Mutating a minibinder against a Pseudonocardia Fe/B12 periplasmic-binding domain protein

The target was an Fe/B12 periplasmic-binding domain-containing protein from Pseudonocardia.

Target sequence: MPPTGGEDPRSQPARTAALTGVISDAGGGGRRAFIDATGASVSLPPSIRRFVATDEVVGGLLSALGGDVVGCAGSLDGVAAVGEQRAPDLRAVAALKPDVIVTGAVERAHDLVDARLVAALRRVAPVIAVDTGRPAAAGADLRALLGRGTAAPSTAKPPRPRPPAPNRSPGPPSTTPDLF

Starting binder: SKERRKIKKEIKELIRELIEIFKKDGSKNSDRIVSLLLWLAYFLEEMYIEAMLFLARYVVKLARKDGSSKNEKKIEKIVKKIEKKIEKLEKLS

Co-folded model of the target and the binder:
Amino acid sequence: MPPTGGEDPRSQPARTAALTGVISDAGGGGRRAFIDATGASVSLPPSIRRFVATDEVVGGLLSALGGDVVGCAGSLDGVAAVGEQRAPDLRAVAALKPDVIVTGAVERAHDLVDARLVAALRRVAPVIAVDTGRPAAAGADLRALLGRGTAAPSTAKPPRPRPPAPNRSPGPPSTTPDLF
Amino acid sequence: SKERRKIKKEIKELIRELIEIFKKDGSKNSDRIVSLLLWLAYFLEEMYIEAMLFLARYVVKLARKDGSSKNEKKIEKIVKKIEKKIEKLEKLS
């Protein structure tokens, strides 16, 4: 199913801006500017380890992608609760000392029951929104937060040999026939 | 790899079947569940096994909360098939 037919060009700049938010002065202290799903430019620390998520989907995906989700609003197995879905408890969040707080986004706004929570949460840690209605963009944002980039899940990359010049087969081990 | 490609194709077919069910259902959570199923398809292409398992289980959680679906048992059956195939895919990787 081709995705290109349903996209409004230029009417949704937040999605376009998310493609540009990860390049920063890596040598100048390591903080990175990230454009989130609301269009906000967020200064992120150079290393992000401890996540708090403000809803179960964001938290579950961060955890499943290998992130250390130390707290999640709602109910997420194996993760400390920090309030109800989209209604995090500020004291509980602060106690967990997150490096970043991740919310969903709906129509370029943080998906929180009270929009005023954003400013309060930002006193604790940087706050990033991911667009839960756009899986590819949100997945890319989550992977960028985890430092994974766009690469596939780890396959051990075999050593790159220099092009072999000889037609001698690469001397198979004594117990392995020469195949391929 | 041929077996892996076959299983991925089977999972995609089951995802499409679920999407059709929820699009016809038209309940309050149907659009959200379809969005989660598109997430599942995205992570299948990227082979993120744990994300796929989480999403499959979360779809059932939301369908149960909806309480309005006549197809709840059918949805649970299809999701169970998806989970089993994801586990097979994991064993092949």
């Amino acid at each position: 199913m081709p995705p290109t037919g349903g996209e409004d060009p230029r009417s949704q700049p937040a999605r376009t801006a998310a493609l540009t938010g990860v390049i920063s002065d890596a040598g100048g202290g390591g903080r990175r500017a990230f454009i989130d799903a609301t269009g906000a430019s967020v200064s992120l620390p150079p290393s992000i380890r401890r996540f708090v998520a403000t809803d179960e989907v964001v938290g579950g995906l961060l955890s499943a992608l290998g992130g250390d989700v130390v707290g999640c609003a709602g109910s997420l197995d194996g993760v400390a609760a920090v309030g109800e879905q989209r209604a995090p408890d500020l004291r509980a969040v602060a106690a967990l000392k997150p490096d970043v707080i991740v919310t969903g986004a709906v129509e370029r706004a943080h998906d929180l029951v009270d929009a005023r929570l954003v400013a309060a949460l930002r006193r604790v840690a940087p706050v990033i929104a991911v667009d839960t209605g756009r899986p590819a963009a949100a997945g890319a944002d989550l992977r960028a937060l985890l430092g994974r980039g766009t690469a596939a899940p780890s396959t051990a990359k075999p050593p790159r040999p220099r092009p072999p010049a000889p037609n001698r087969s690469p001397g198979p081990p004594s117990t392995t026939p020469d195949l391929f | 790899s041929k077996e892996r490609r076959k299983i991925k194709k089977e999972i995609k077919e089951l995802i499409r079947e679920l999407i059709e069910i929820f699009k016809k259902d038209g309940s309050k959570n149907s659009d959200r569940i379809v969005s989660l199923l598109l997430w599942l398809a995205y992570f299948l292409e990227e082979m993120y096994i744990e994300a796929m398992l989480f999403l499959a289980r979360y779809v059932v959680k939301l369908a149960r909360k909806d309480g309005s679906s006549k197809n709840e048992k059918k949805i649970e059956k299809i999701v169970k098939k998806i989970e089993k195939k994801i586990e097979k895919l994991e064993k092949l990787s």

Nothing was measured at the bench; every structure and outcome here is a computed prediction.

The first variant combined L38M and L55K in the binder. L38, on helix 2, had grazed the target's P135, while L55, on helix 3, had packed against the target's L61. Compared with the starting design, the pair was predicted to reduce affinity sharply. No reliable binding mode emerged. A lysine against a hydrophobic surface was the likelier culprit, though the mutations were not tested separately.

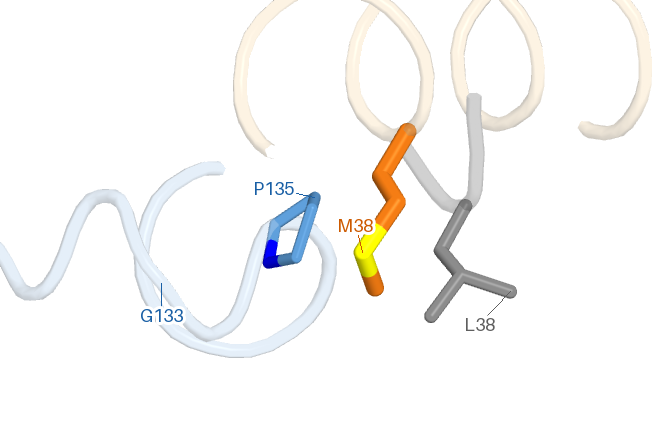
L38M near the target's G133 and P135, with the old side chain in gray, the new one in orange and target residues in blue. Dashes in these pictures mark polar contacts in a single prediction; the text goes by what most predictions agree on, which may be fewer bonds.

Next came L36I and Y48M. L36 had rested on the target's V57, and Y48, in the loop between helices 2 and 3, on the target's L65 and R143. In the prediction, this variant bound about as well as the starting design, which remained the current lead. I36 kept the V57 contact, whereas M48 only brushed L65, suggesting that the loop's aromatic ring was dispensable.

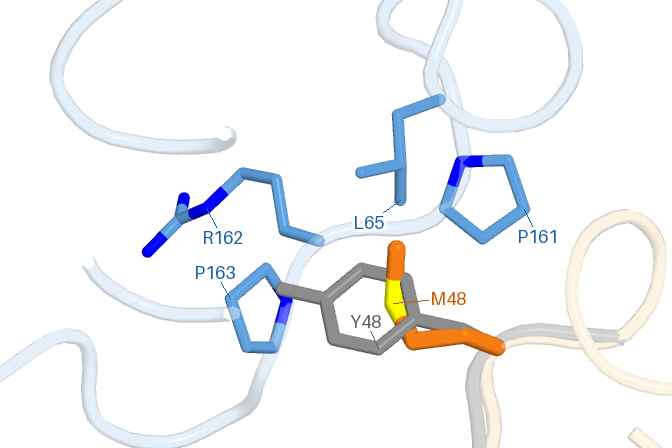
Y48M, with the target's L65 and P161 to P163.

W39I and Y58H replaced two large aromatics. W39, on helix 2, had covered the target's L61, T132, P135 and A138 and hydrogen-bonded to the T132 backbone. Y58, on helix 3, had packed on the target's E56 and V57 and hydrogen-bonded to E56 and Q85. Predicted binding was flat against the current lead. The binder shifted, with I39 on T132 and P135 and H58 on E56. Smaller side chains apparently sufficed, even without those hydrogen bonds.

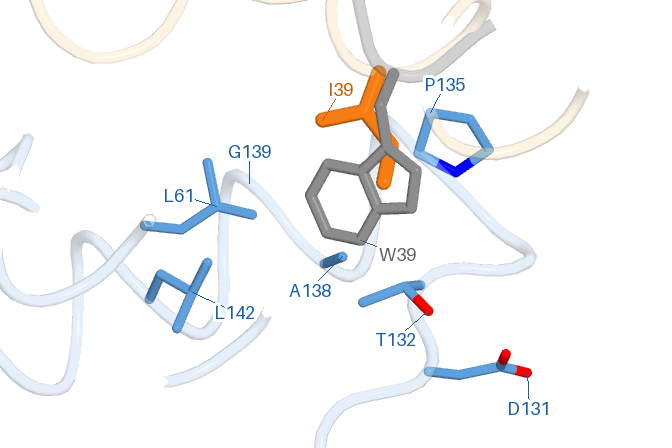
W39I among target residues including L61, T132, P135 and A138.

S35K, Y42D and Y58Q followed. On helix 2, S35 had hydrogen-bonded to the target's T132 backbone, and Y42 had lain across its P135, A136 and G139 while hydrogen-bonding to R143; Y58 had sat on E56 and V57. The combination was predicted to be highly detrimental to binding. In a shifted pose, K35 met the target's G133, D42 retained only A136 and Q58 scarcely reached V57, while the binder's F54 lost the target's L76. Removing two rings probably cost too much packing, and aspartate was a poor match for the largely nonpolar patch under position 42.

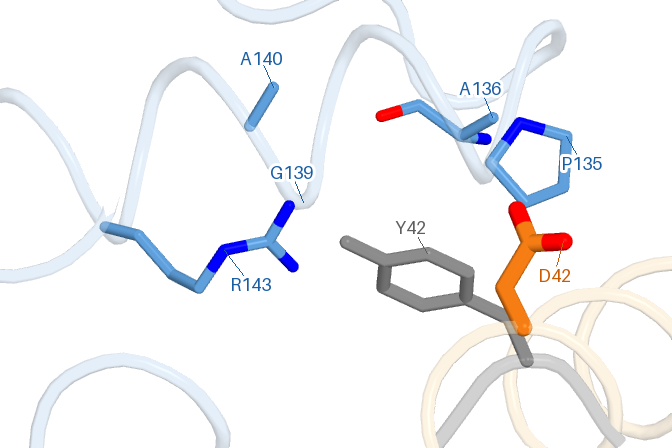
Y42D, with the target's P135, A136, G139, A140 and R143.

Another variant paired E46Q with A51F. E46, on helix 2, had lightly touched the target's R143, and A51, on helix 3, had just reached its L61, A64 and L65. These mutations were expected to lower affinity greatly, and the complex could not be modelled with confidence. An alanine already that close to three target residues probably left no room for a phenyl ring.

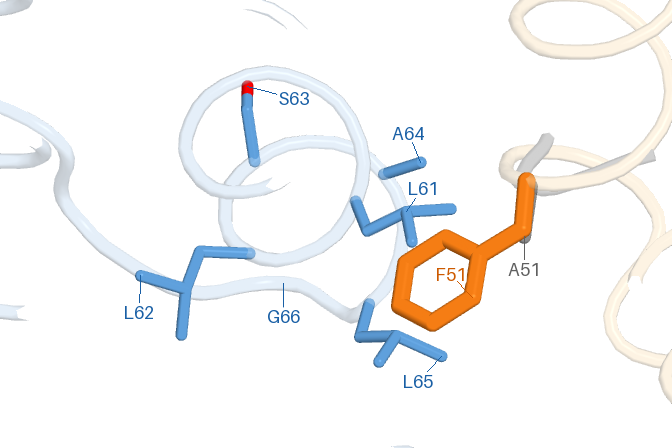
A51F laid onto the earlier pose, beside target residues L61 to G66.

W39Y, Y42F and F43Q all fell on helix 2. W39 and Y42 had flanked the target's P135, and F43 had packed on its L61 and L65. Under these mutations, the interface was predicted to become much weaker. The binder moved: Y39 held L61 and P135, F42 held P135 and A136 but had no hydroxyl for R143, and Q43 made no lasting contact. Taking a hydrophobic ring off the two leucines plausibly hurt, as might the lost hydrogen bonds.

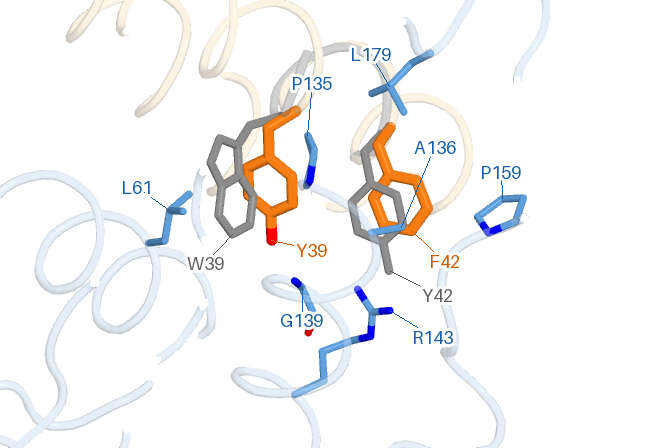
W39Y and Y42F, with target residues including L61, P135, A136 and R143.

On helix 3, E50P, A51M and F54M were made together. E50 had leaned on the target's A64, with A51 close by, and F54 had spanned the target's V57, G60, L61 and L76. Relative to the current lead, the trio was predicted to reduce affinity severely. No dependable pose was found. Crowding at 51 was again a possibility, and a flexible methionine may have been a poor substitute for a flat ring over G60.

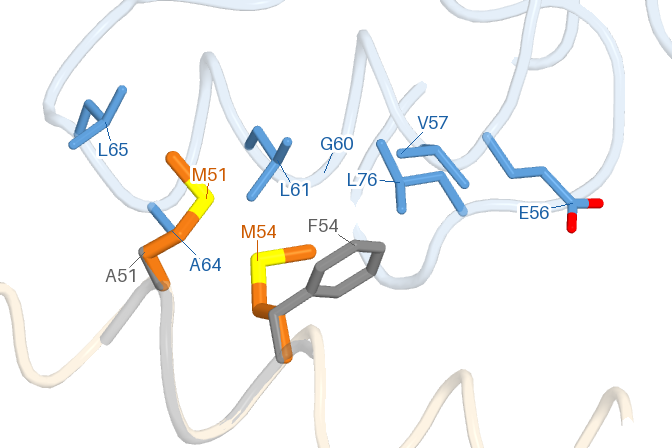
F54M and A51M laid onto the earlier pose, with target residues including V57, G60, L61, A64 and L76.

R32W, L38W and Y58F came next. R32, on helix 2, had skimmed the target's V57 and Q85, L38 had skimmed P135, and Y58 had offered its hydroxyl to E56 and Q85. As modelled, the variant bound far more weakly than the current lead. The pose shifted, placing W32 on V57 and W38 on the target's P164, while F58 still packed on E56 and V57. Those contacts did not explain the drop. Since H58 had been tolerated without the hydrogen bonds, the two bulky tryptophans were the stronger suspects.

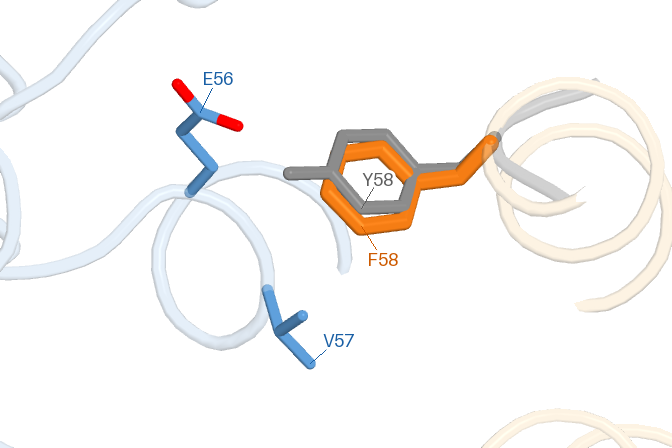
Y58F against the target's E56 and V57.

F43K and Y48F altered two residues that shared the target's L65, F43 also touching L61 and Y48 also touching R143. Predicted binding went down steeply. The binder docked differently, with K43 on the target's P135 and hydrogen-bonded to its G133 backbone, and F48 on L65, P135 and G139. As with glutamine, a polar side chain at 43 had left the leucines, which suggested that they needed a hydrophobic partner.

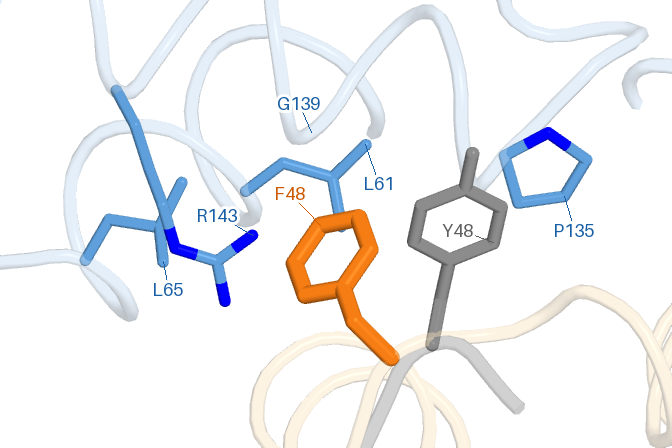
Y48F, with the target's L61, L65, P135, G139 and R143.

L38F, E46R and E50P changed residues that had made modest contacts with the target's P135, R143 and A64, respectively. The set was predicted to be neutral for binding, so the current lead stood. F38 found the target's P177, R46 had no persistent partner, P50 still packed on A64, and the binder's Y48 gained a hydrogen bond to R143. Proline evidently could fit at the start of helix 3, which pointed to A51M or F54M in the earlier trio.

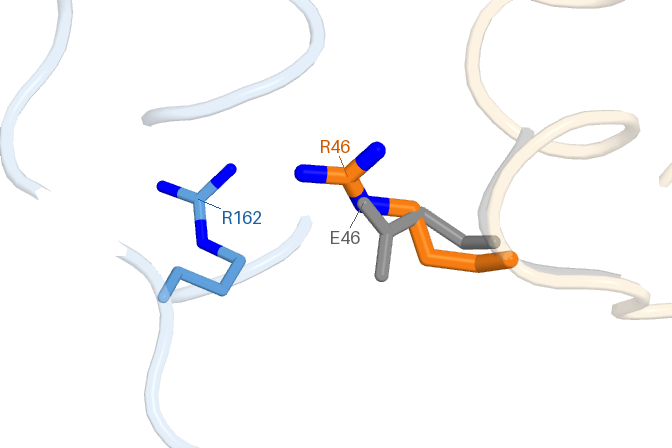
E46R and the target's R162.

I15A was then combined with S35K. I15, on helix 1, had made no stable target contact, and S35 had bonded to the target's T132 backbone. The pair was expected to raise affinity, and this variant became the current lead. In a shifted pose, A15 packed on the target's terminal F180, while K35 only grazed T132 and P135. The binder's W39 gained the target's L142 and Y48 bonded to R143, though Y58 lost its bond to Q85. Trimming position 15 may have made room for the target's tail, but neither mutation could be credited alone.

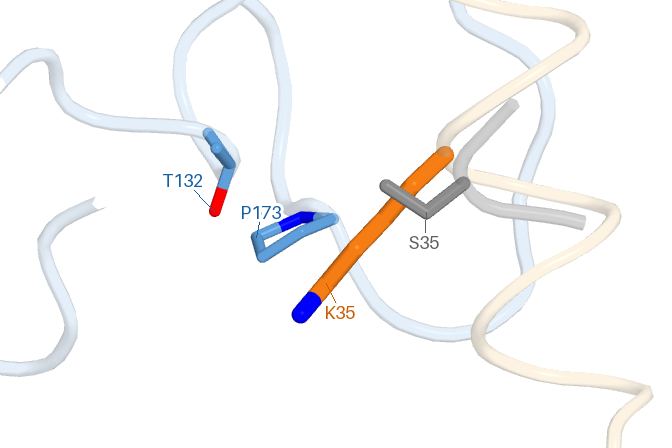
S35K, with the target's T132 and P173.

On that background came W39L, E45K and Y48E. W39 had been contacting the target's L61, T132, P135, A138 and L142, E45 on helix 2 had lacked a regular partner, and Y48 had engaged L65 and R143. The interface was predicted to become stronger, and all three mutations were carried forward into the current lead. The binder shifted again, leaving L39 on T132 and P135, E48 on L65 and K45 just touching the target's D178, while the binder's Y58 regained its bond to Q85. Smaller side chains may have let the helices seat better, and K45 may have complemented the acidic tail, but the contacts alone did not account for the gain.

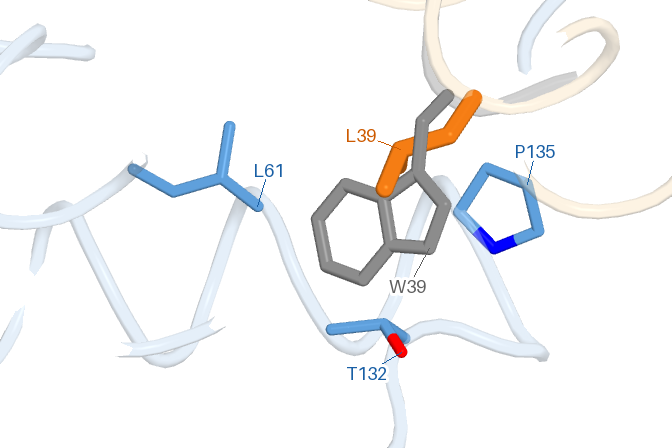
W39L, with the target's L61, T132 and P135.

K12R, E48A and Y58H were tried next. K12, on helix 1, had packed on the target's F180, E48 on L65, and Y58 had engaged E56, V57 and Q85. Compared with the current lead, they were predicted to preserve affinity and were not kept. With some movement of the binder, R12 let go of the target, A48 brushed L65 and R143, and H58 packed on E56. Positions 48 and 58 again appeared accommodating.

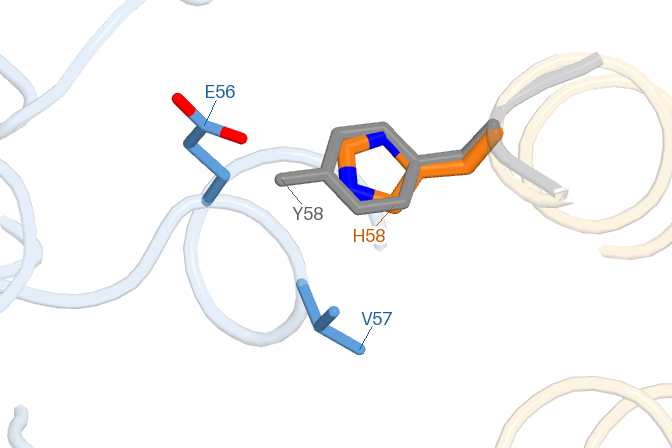
Y58H beside the target's E56 and V57.

R16K, L38N and S68E followed. R16, on helix 1, had lain on the target's F180 and L38 on its L179, while S68, in a loop, had no steady contact. This variant and the current lead were predicted to bind about equally, and the lead was retained. Neither K16 nor E68 held the target, N38 grazed P135, and the binder's K35 picked up the target's G133. These individual tail contacts seemed to contribute little.

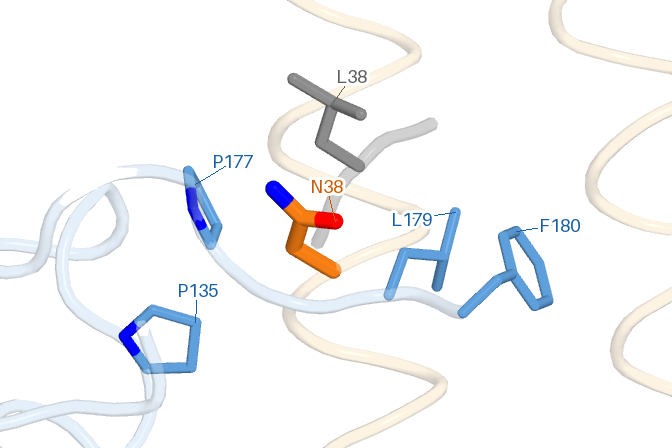
L38N, with the target's P135, P177, L179 and F180.

R16K and L38N were also combined with I19V, again changing the partners of the target's F180 and L179, along with a helix 1 residue that had no consistent contact. Predicted binding stayed level with the current lead. In a shifted pose, K16 packed on L179 and N38 on the target's P177, V19 stayed clear, and the binder's F54 lost the target's L61. The tail was probably flexible enough to settle in several ways.

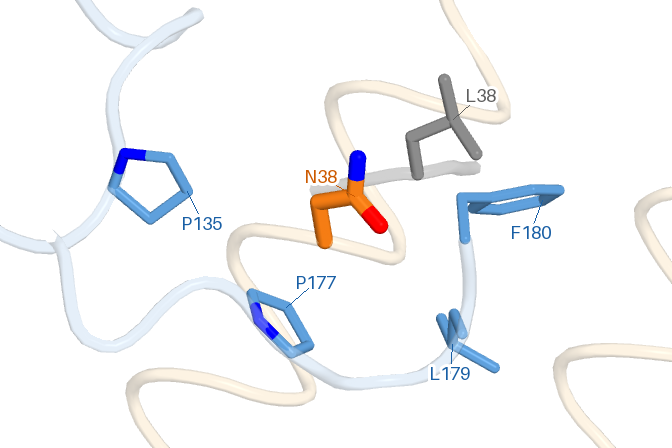
L38N in the variant with R16K and I19V, near the target's P135, P177, L179 and F180.

The best design overall carried I15A, S35K, W39L, E45K and Y48E. It had a confidently modelled interface and was predicted to bind far better than the start.

Final binder: SKERRKIKKEIKELARELIEIFKKDGSKNSDRIVKLLLLLAYFLKEMEIEAMLFLARYVVKLARKDGSSKNEKKIEKIVKKIEKKIEKLEKLS

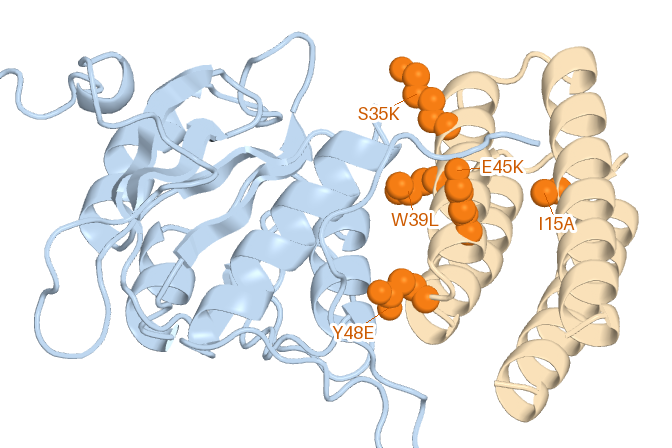
The final complex, with the target in pale blue, the binder in pale orange and side chains that differ from the start as orange spheres.

Bearing in mind that no mutation was tested alone, the predictions favored a hydrophobic center on binder helices 2 and 3: F43, F54 and L55 over the target's V57, G60, L61, L65 and L76, leucine or isoleucine at 36, and a small residue at 51. They favored tyrosine at 42, lying on the target's P135, A136 and G139 and bonding to R143, with a medium aliphatic side chain sufficient at 39. At the polar edge, tyrosine or histidine at 58 suited the target's E56, which also formed a salt bridge with the binder's K61. Alanine at 15 and lysines at 35 and 45 accompanied the gains, while position 48 and the individual tail contacts were forgiving. The predictions argued against polar or charged side chains at 43 and 55, bulk at 51, replacing Y42 or F54, and introducing tryptophans at 32 and 38 together.